The target was the DUF4878 domain-containing protein from Blautia sp. AM47-4.

Target sequence: MCVIVAVVLLVYTLGGRSYKKTIDTFVTSQFAVDAQSIVELLPEKVVDKALEETGYSKTELVDEANDSLKKQVDSLDQSLGDDWKLSYKMTNVEDVTDDDLDDLKSNYEDINVKVSAAKTVEVEFTLKGDETEVSNSLEISVIKVDRSWYLDLYTMGNLF

Starting minibinder sequence: SNDPLQNLQLNTAVFFGVLLFLLRVKEEIDEEDEEEFREAMRRILDAMFRDDIEELRRIVEEVKSEKYKPLFRELVEKYFKIIERR

Co-folded model of the target and the binder:
Amino acid sequence: MCVIVAVVLLVYTLGGRSYKKTIDTFVTSQFAVDAQSIVELLPEKVVDKALEETGYSKTELVDEANDSLKKQVDSLDQSLGDDWKLSYKMTNVEDVTDDDLDDLKSNYEDINVKVSAAKTVEVEFTLKGDETEVSNSLEISVIKVDRSWYLDLYTMGNLF
Amino acid sequence: SNDPLQNLQLNTAVFFGVLLFLLRVKEEIDEEDEEEFREAMRRILDAMFRDDIEELRRIVEEVKSEKYKPLFRELVEKYFKIIERR
């Protein structure tokens, strides 16, 4: 293997999680009852702060979140039948403007998270059962920290 | 609500809203109130995961701190508004 090919392979293996992978994991893990994967989509310092301030261990948080997801999936089974299928597509992807990005950077600097980019992604979800099909859209906000993309807590939390 | 995707959106909003609350409110907590805050937040999360409305009301009423009781009440009331839509 020549030096150029080895350097290209090394660069590809050192890459972080893409925003498309973050979106895919967020969407699919909820219906797979996999809260561990969802928690990993938050910056580690956000998770550490939340655990410290609640007295939860990470395991306890994941277990409680999985119990909640399980109840939701059980409700889907009752509504759509046991063999419903999830599909989704990204219908819009926009970069956050420089001015809004500066505000995000300021918010995240308060917890020592350095944000370099952000996106807003519109996703259309479809659940198809035996006799029914339901669809809706969700706006998912993501931030780039180092080489990886994470969920944007400050934007998504303000919807509350 | 019988719309499972709307319920997903509402649960997501609660999850991130509670996380944001923790990041913003805790920055101002006095050391002397830290244990009461942590215990109340632990109980609130436990009750939210169980959808235990009466426990949430009870937790807010039991908070002694004049500084934090209104903040917990606001958090729980926002949660109640969300679950009315589910």
């Amino acid at each position: 293997m020549c030096v150029i090919v080895a350097v290209v392979l090394l660069v590809y293996t050192l890459g972080g999680r893409s925003y498309k992978k973050t979106i895919d994991t967020f969407v699919t893990s909820q219906f797979a009852v996999d809260a561990q994967s969802i928690v990993e989509l938050l910056p580690e310092k956000v998770v550490d702060k939340a655990l410290e301030e609640t007295g939860y261990s990470k395991t306890e948080l994941v277990d409680e979140a999985n119990d909640s997801l399980k109840k939701q999936v059980d409700s889907l089974d009752q509504s759509l039948g046991d063999d419903w299928k999830l599909s989704y597509k990204m219908t819009n992807v926009e970069d956050v403007t420089d001015d809004d990005l500066d505000d995000l950077k300021s918010n995240y600097e308060d917890i020592n998270v350095k944000v370099s980019a952000a996106k807003t992604v519109e996703v259309e979800f479809t659940l198809k059962g035996d006799e029914t099909e339901v669809s809706n859209s969700l706006e998912i906000s993501v931030i780039k920290v180092d080489r990886s993309w994470y969920l944007d807590l400050y934007t998504m939390g303000n919807l509350f | 609500s019988n719309d499972p995707l709307q319920n997903l959106q509402l649960n997501t909003a609660v999850f991130f809203g509670v996380l944001l609350f923790l990041l913003r409110v805790k920055e101002e907590i006095d050391e002397e109130d830290e244990e009461e805050f942590r215990e109340a937040m632990r109980r609130i999360l436990d009750a939210m995961f169980r959808d235990d409305i009466e426990e949430l009301r009870r937790i807010v009423e039991e908070v002694k701190s004049e500084k934090y009781k209104p903040l917990f009440r606001e958090l729980v009331e926002k949660y109640f508004k969300i679950i009315e839509r589910r």

Every structure and every verdict on binding here came from computation, not from experiment.

When the binder received D to I at position 46 and K to I at position 78, predicted binding fell sharply. In its second helix, D46 had hydrogen-bonded to the target's Y56, whereas isoleucine only rested against that residue. In the fourth helix, I78 touched the target's F160 as lysine had. Losing the polar link may have outweighed removing a negative charge near the target's E64, but the paired edits could not be judged separately.

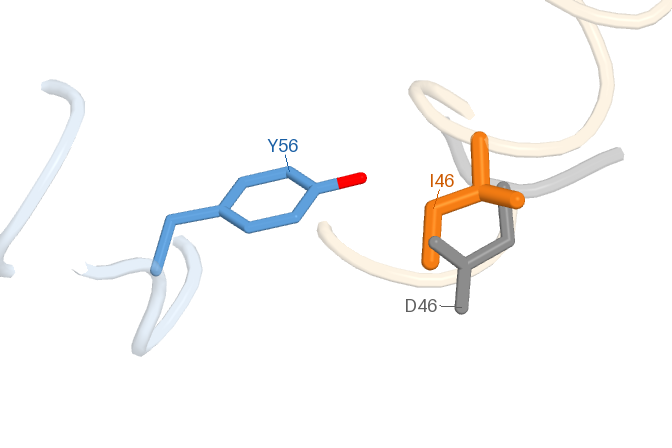
D to I at binder position 46 beside the target's Y56, with the old side chain gray, the new one orange and target residues blue. Here and below, any dashes link polar atoms that lie close in one sampled model; the text goes by what most predictions agree on, which may be fewer bonds.

Applied to the parent, still the starting design, L to I at position 22 favored binding in the model. Leucine, in the first helix, had lain against the target's A50 and T54, while isoleucine met E53. Branching closer to the backbone may have suited the surface of this target helix better. This design became the parent.

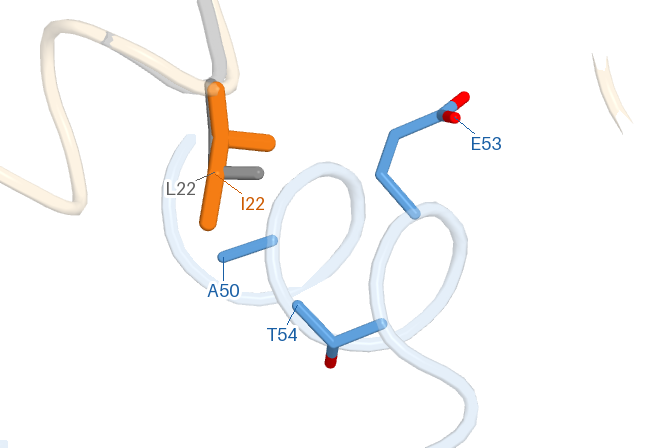
L to I at binder position 22, with the target's A50, E53 and T54.

The same edit elsewhere in the first helix, L to I at position 8, seemed not to matter for predicted binding. The side chain kept its contact with the target's F31 and traded Q30 for Q72. Either hydrophobic shape apparently served here, and the parent stayed as it was.

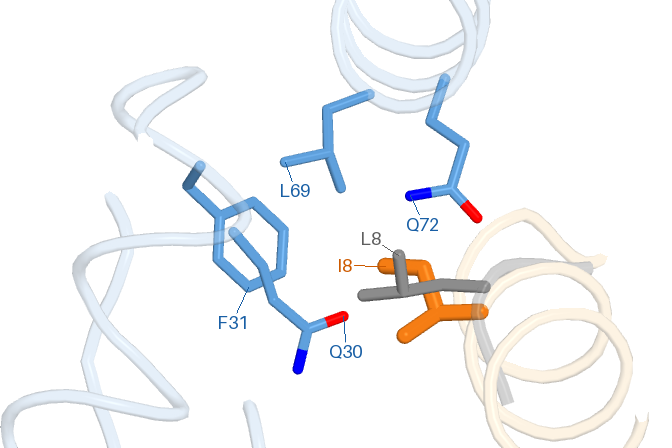
L to I at binder position 8, with the target's Q30, F31, L69 and Q72.

With G to S at position 17, computed binding went down. This first-helix glycine had only grazed the target's G157 and F160. Serine formed a hydrogen bond to the backbone of G157, but the binder's V14 lost its contact with the target's F160, and its R24 no longer bonded to the target's N158. Even a small side chain may have disturbed the fit against the end of the target chain.

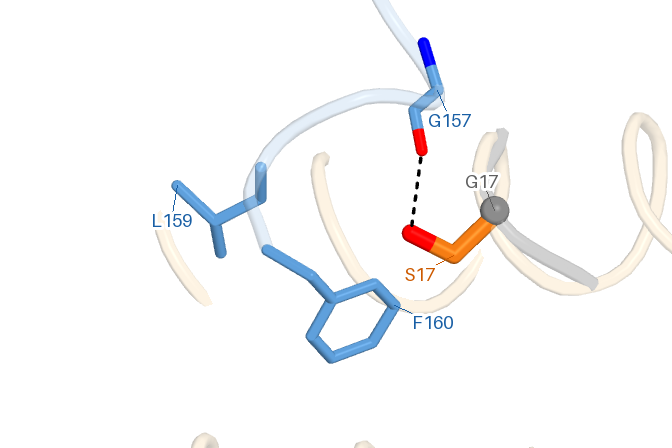
G to S at binder position 17, with the target's G157, L159 and F160.

Made in the parent, L to R at position 5 strongly disfavored predicted binding. Near the start of the first helix, leucine had nestled among the target's F31, F125, L127, V134, S135 and N136. Arginine retained V134, S135 and N136 and bonded to the S135 backbone, but left F31, F125 and L127. A charged group was probably a poor substitute for a hydrocarbon in this greasy patch, and the design was dropped.

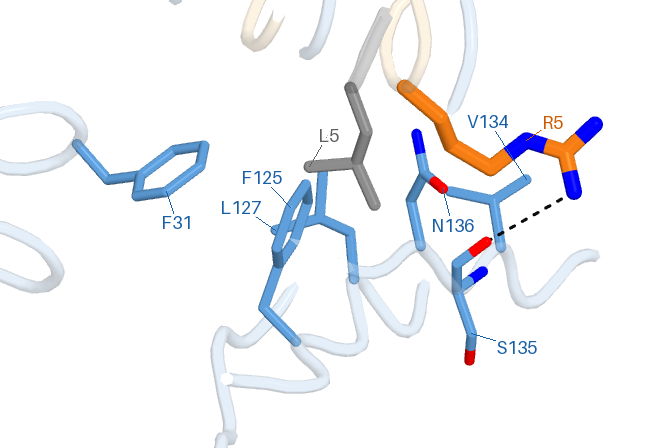
L to R at binder position 5, with the target's F31, F125, L127, V134, S135 and N136.

The next step, N to V at position 7 with Q to I at position 9, appeared to hurt modelled binding badly. Both sites lay in the first helix, and position 7 only brushed the target's Q72 with either residue. Q9 had hydrogen-bonded to the target's N136 and the backbone of S137. Isoleucine leaned on N136 and L138 but could not replace those bonds to the strand. That was the likelier cause, although neither edit was tested alone.

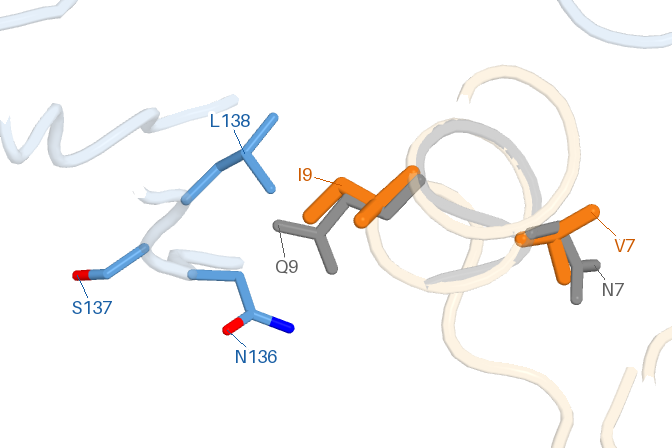
Q to I at binder position 9 and N to V at position 7, with the target's N136, S137 and L138.

When K to R at position 26 was combined with R to M at position 86, predicted binding rose. At position 26, in the first helix, arginine preserved lysine's salt bridge to the target's E53 and its closeness to the like-charged K49. At the binder's tail, methionine lightly touched the target's Q72, where arginine had made no lasting contact. Elsewhere, the binder's P4 gained contact with the target's S75, and its Q9 with F125, while other contacts lapsed. The contacts did not reveal which edit was responsible, and both were carried into the new parent.

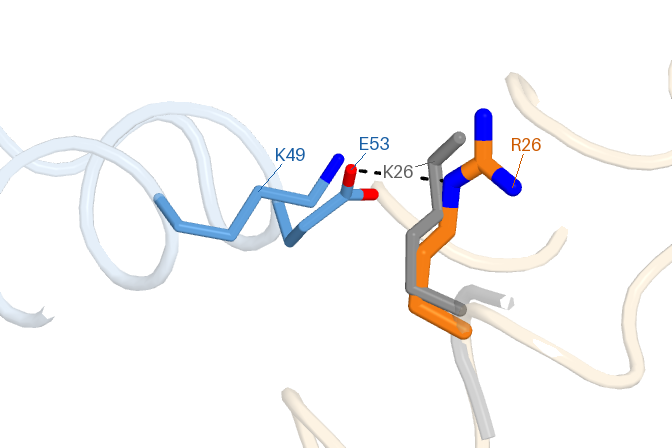
K to R at binder position 26, with the target's K49 and E53.

Applied to this parent, D to R at position 51 weighed heavily against computed binding. The aspartate, in a binder loop, had formed a salt bridge with the target's K71, whereas arginine found no stable partner. Reversing the charge plausibly turned attraction into repulsion. Contacts also shifted along the first helix, suggesting an effect beyond the loop.

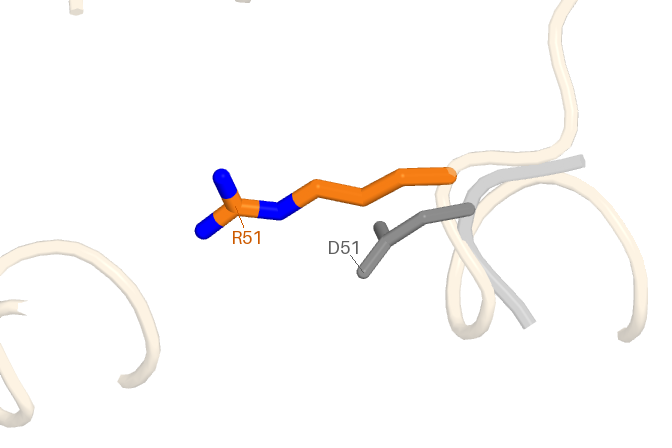
D to R at binder position 51, with the old binder laid onto the new pose and no target residue near enough to draw.

Pairing F to I at position 15 with D to R at position 51 seemed very harmful to predicted binding. The first-helix phenylalanine had reached the target's V39, L61 and A65, but the smaller isoleucine scarcely met A65. The bridge to the target's K71 disappeared again. Since the loop edit had been so damaging alone, the cost of removing the ring remained unknown.

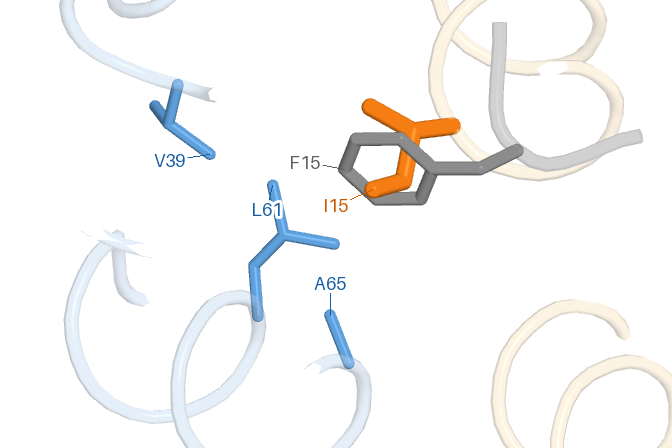
F to I at binder position 15, with the target's V39, L61 and A65.

With L to I at position 8 and G to S at position 17 together, modelled binding declined. Isoleucine held the target's F31 and Q72 but gave up Q30, and serine only skimmed G157, this time without a hydrogen bond. The earlier single edits pointed to serine as the probable liability, although they had been made in an older parent.

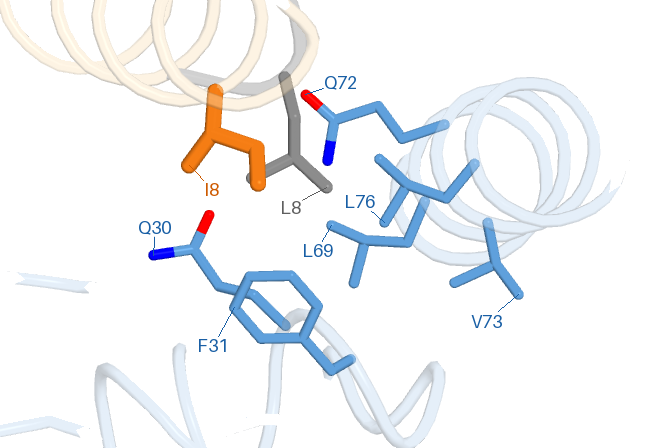
L to I at binder position 8, with the target's Q30, F31, L69, Q72, V73 and L76.

Introduced into the parent, R to Q at position 38 was roughly neutral for predicted binding. This second-helix arginine had formed salt bridges with the target's E52 and E53. Glutamine still lay against E53 and hydrogen-bonded to it, so a neutral polar contact was apparently enough. The parent kept its arginine.

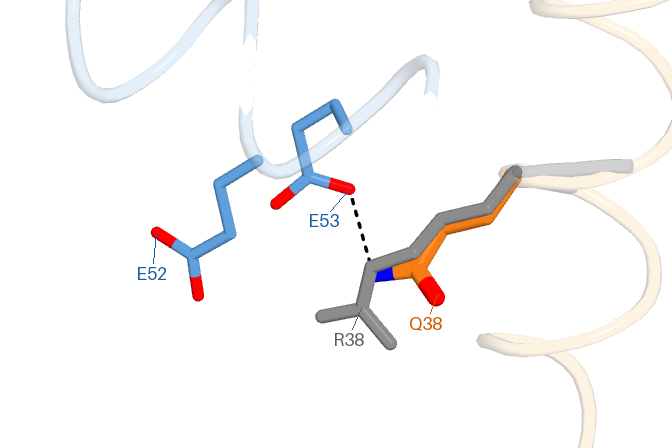
R to Q at binder position 38, with the target's E52 and E53.

A reversion, I to L at position 22, appeared to hurt computed binding. Isoleucine had by now been touching the target's E53 and T54, and leucine returned to A50 and T54. The binder's R38 also lost its salt bridges, though the previous step suggested these were dispensable. With both directions of the swap agreeing, isoleucine's shape looked the better match, and it stayed.

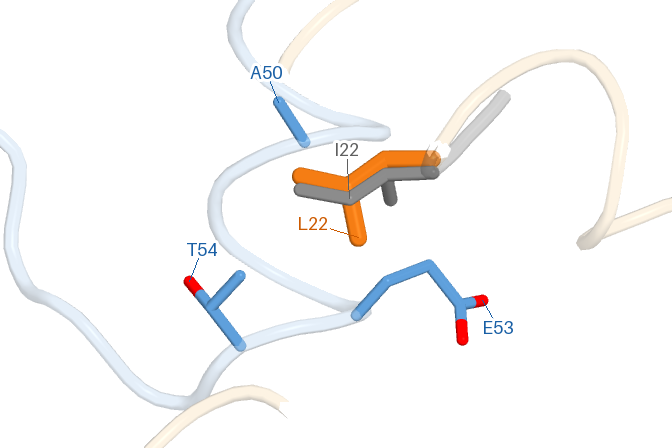
I to L at binder position 22, with the target's A50, E53 and T54.

When E to K at position 34 accompanied D to R at position 51, predicted binding dropped steeply. Position 34, in the second helix, had no persistent contact with the target before or after. The loop again lost its pairing with the target's K71. The result resembled that of the loop edit alone and said little about the lysine.

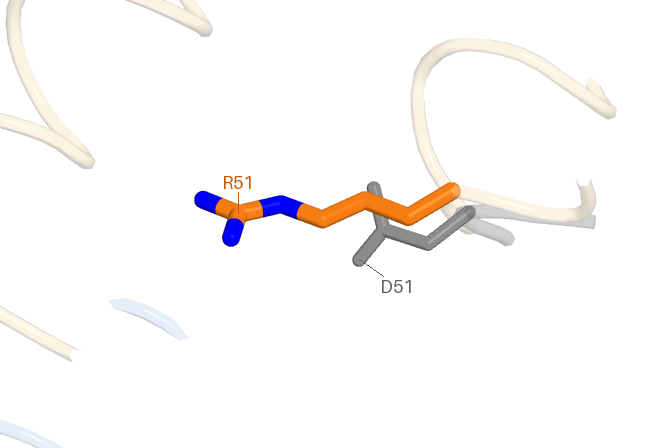
D to R at binder position 51, with the old binder superimposed on the new pose and no target residue close enough to show.

Applied together, L to V at position 19 and R to M at position 42 greatly disfavored predicted binding, and the binder could no longer be placed with confidence. In the parent, first-helix L19 had touched the target's L153. Second-helix R42 had lain along the target's T54 and Y56, bonded to the G55 backbone and paired with E60. Valine has less reach and methionine lacks arginine's charge and hydrogen-bond donors, but without a reliable pose neither explanation could be checked.

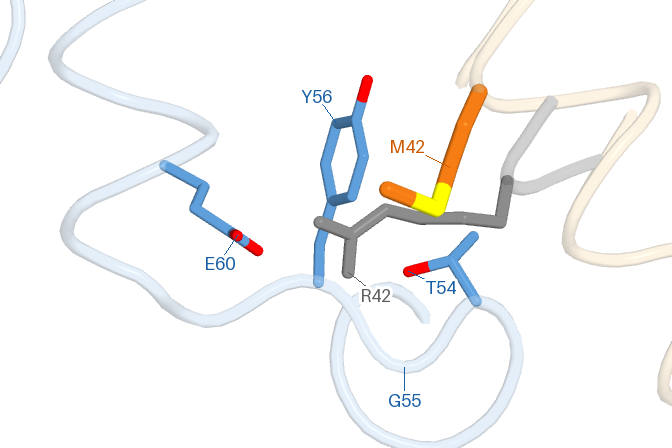
R to M at binder position 42, with the target's T54, G55, Y56 and E60.

The edit V to I at position 14 seemed to make little difference to modelled binding, and it was not kept. Both residues, in the first helix, only grazed the target's F160. The salt bridge from the binder's D51 to the target's K71 also vanished without evident cost, hinting that arginine at position 51 had done more harm than simply breaking that pair.

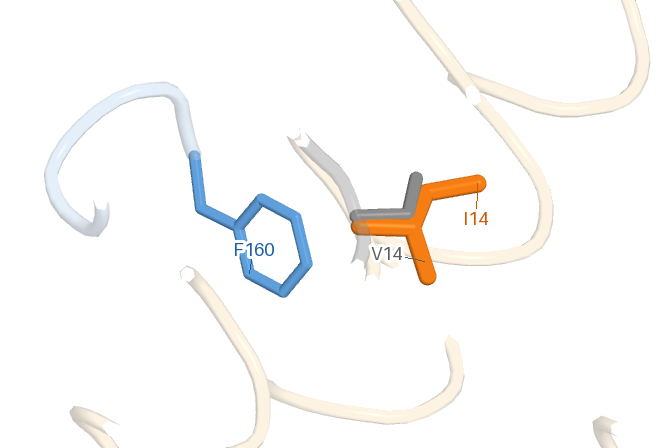
V to I at binder position 14, with the target's F160.

When G to S at position 17 was made alone in the current parent, predicted binding fell a long way. Serine again bonded to the backbone of the target's G157, while farther along the helix the binder's P4, Q9 and T12 lost contact with the target's S75, F125 and Q30, respectively. Every design with this serine had fared worse, bond or no bond, suggesting that glycine let the helix settle more favorably.

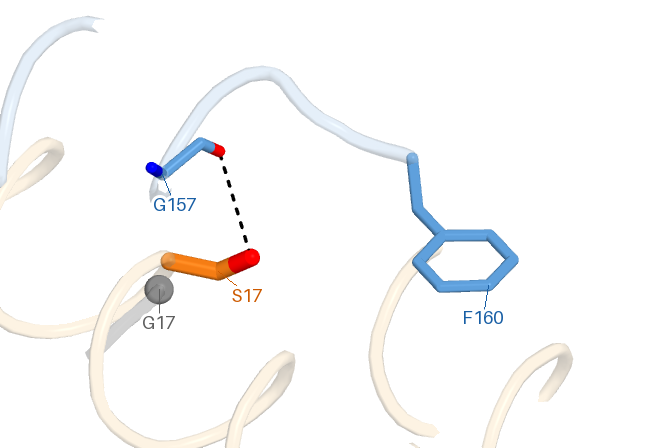
G to S at binder position 17, with the target's G157 and F160.

The best design carried L to I at position 22, K to R at position 26 and R to M at position 86. Its predicted binding was far better than that of the start, and its interface was modelled with confidence.

Final sequence: SNDPLQNLQLNTAVFFGVLLFILRVREEIDEEDEEEFREAMRRILDAMFRDDIEELRRIVEEVKSEKYKPLFRELVEKYFKIIERM

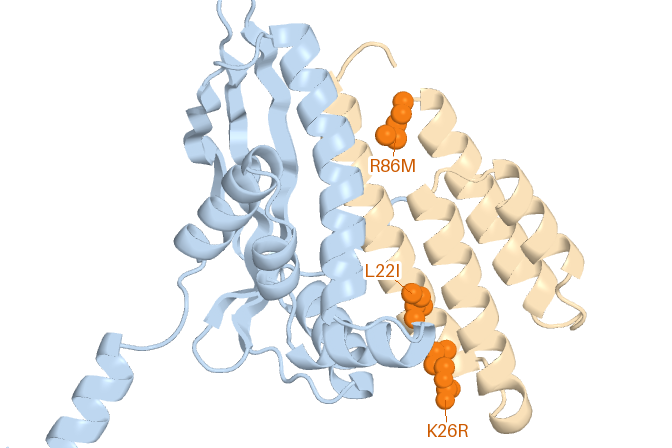
The whole final complex, with the target pale blue, the binder pale orange and side chains that differ from the start as orange spheres.

Overall, the predictions favored a largely hydrophobic first helix, with leucine at binder position 5 against the target's F31 and F125, glycine at 17 and isoleucine at 22 beside the target's E53 and T54. Binder positions 8 and 14 tolerated isoleucine. The binder's F15, F16, L19, L20 and L23 supplied further nonpolar contact, though none was tested alone.

Around this core, the favored designs kept polar partners: binder Q9 for the target's N136 and S137, R42 for G55 and E60, and D46 for Y56. The evidence for these came from paired edits, as did that for the binder's R26 and M86. Binder position 38 accepted arginine or glutamine, and position 51 did better with aspartate near the target's K71. The predictions argued against arginine at binder positions 5 or 51, serine at 17 and, less certainly, hydrophobic replacements for those polar partners.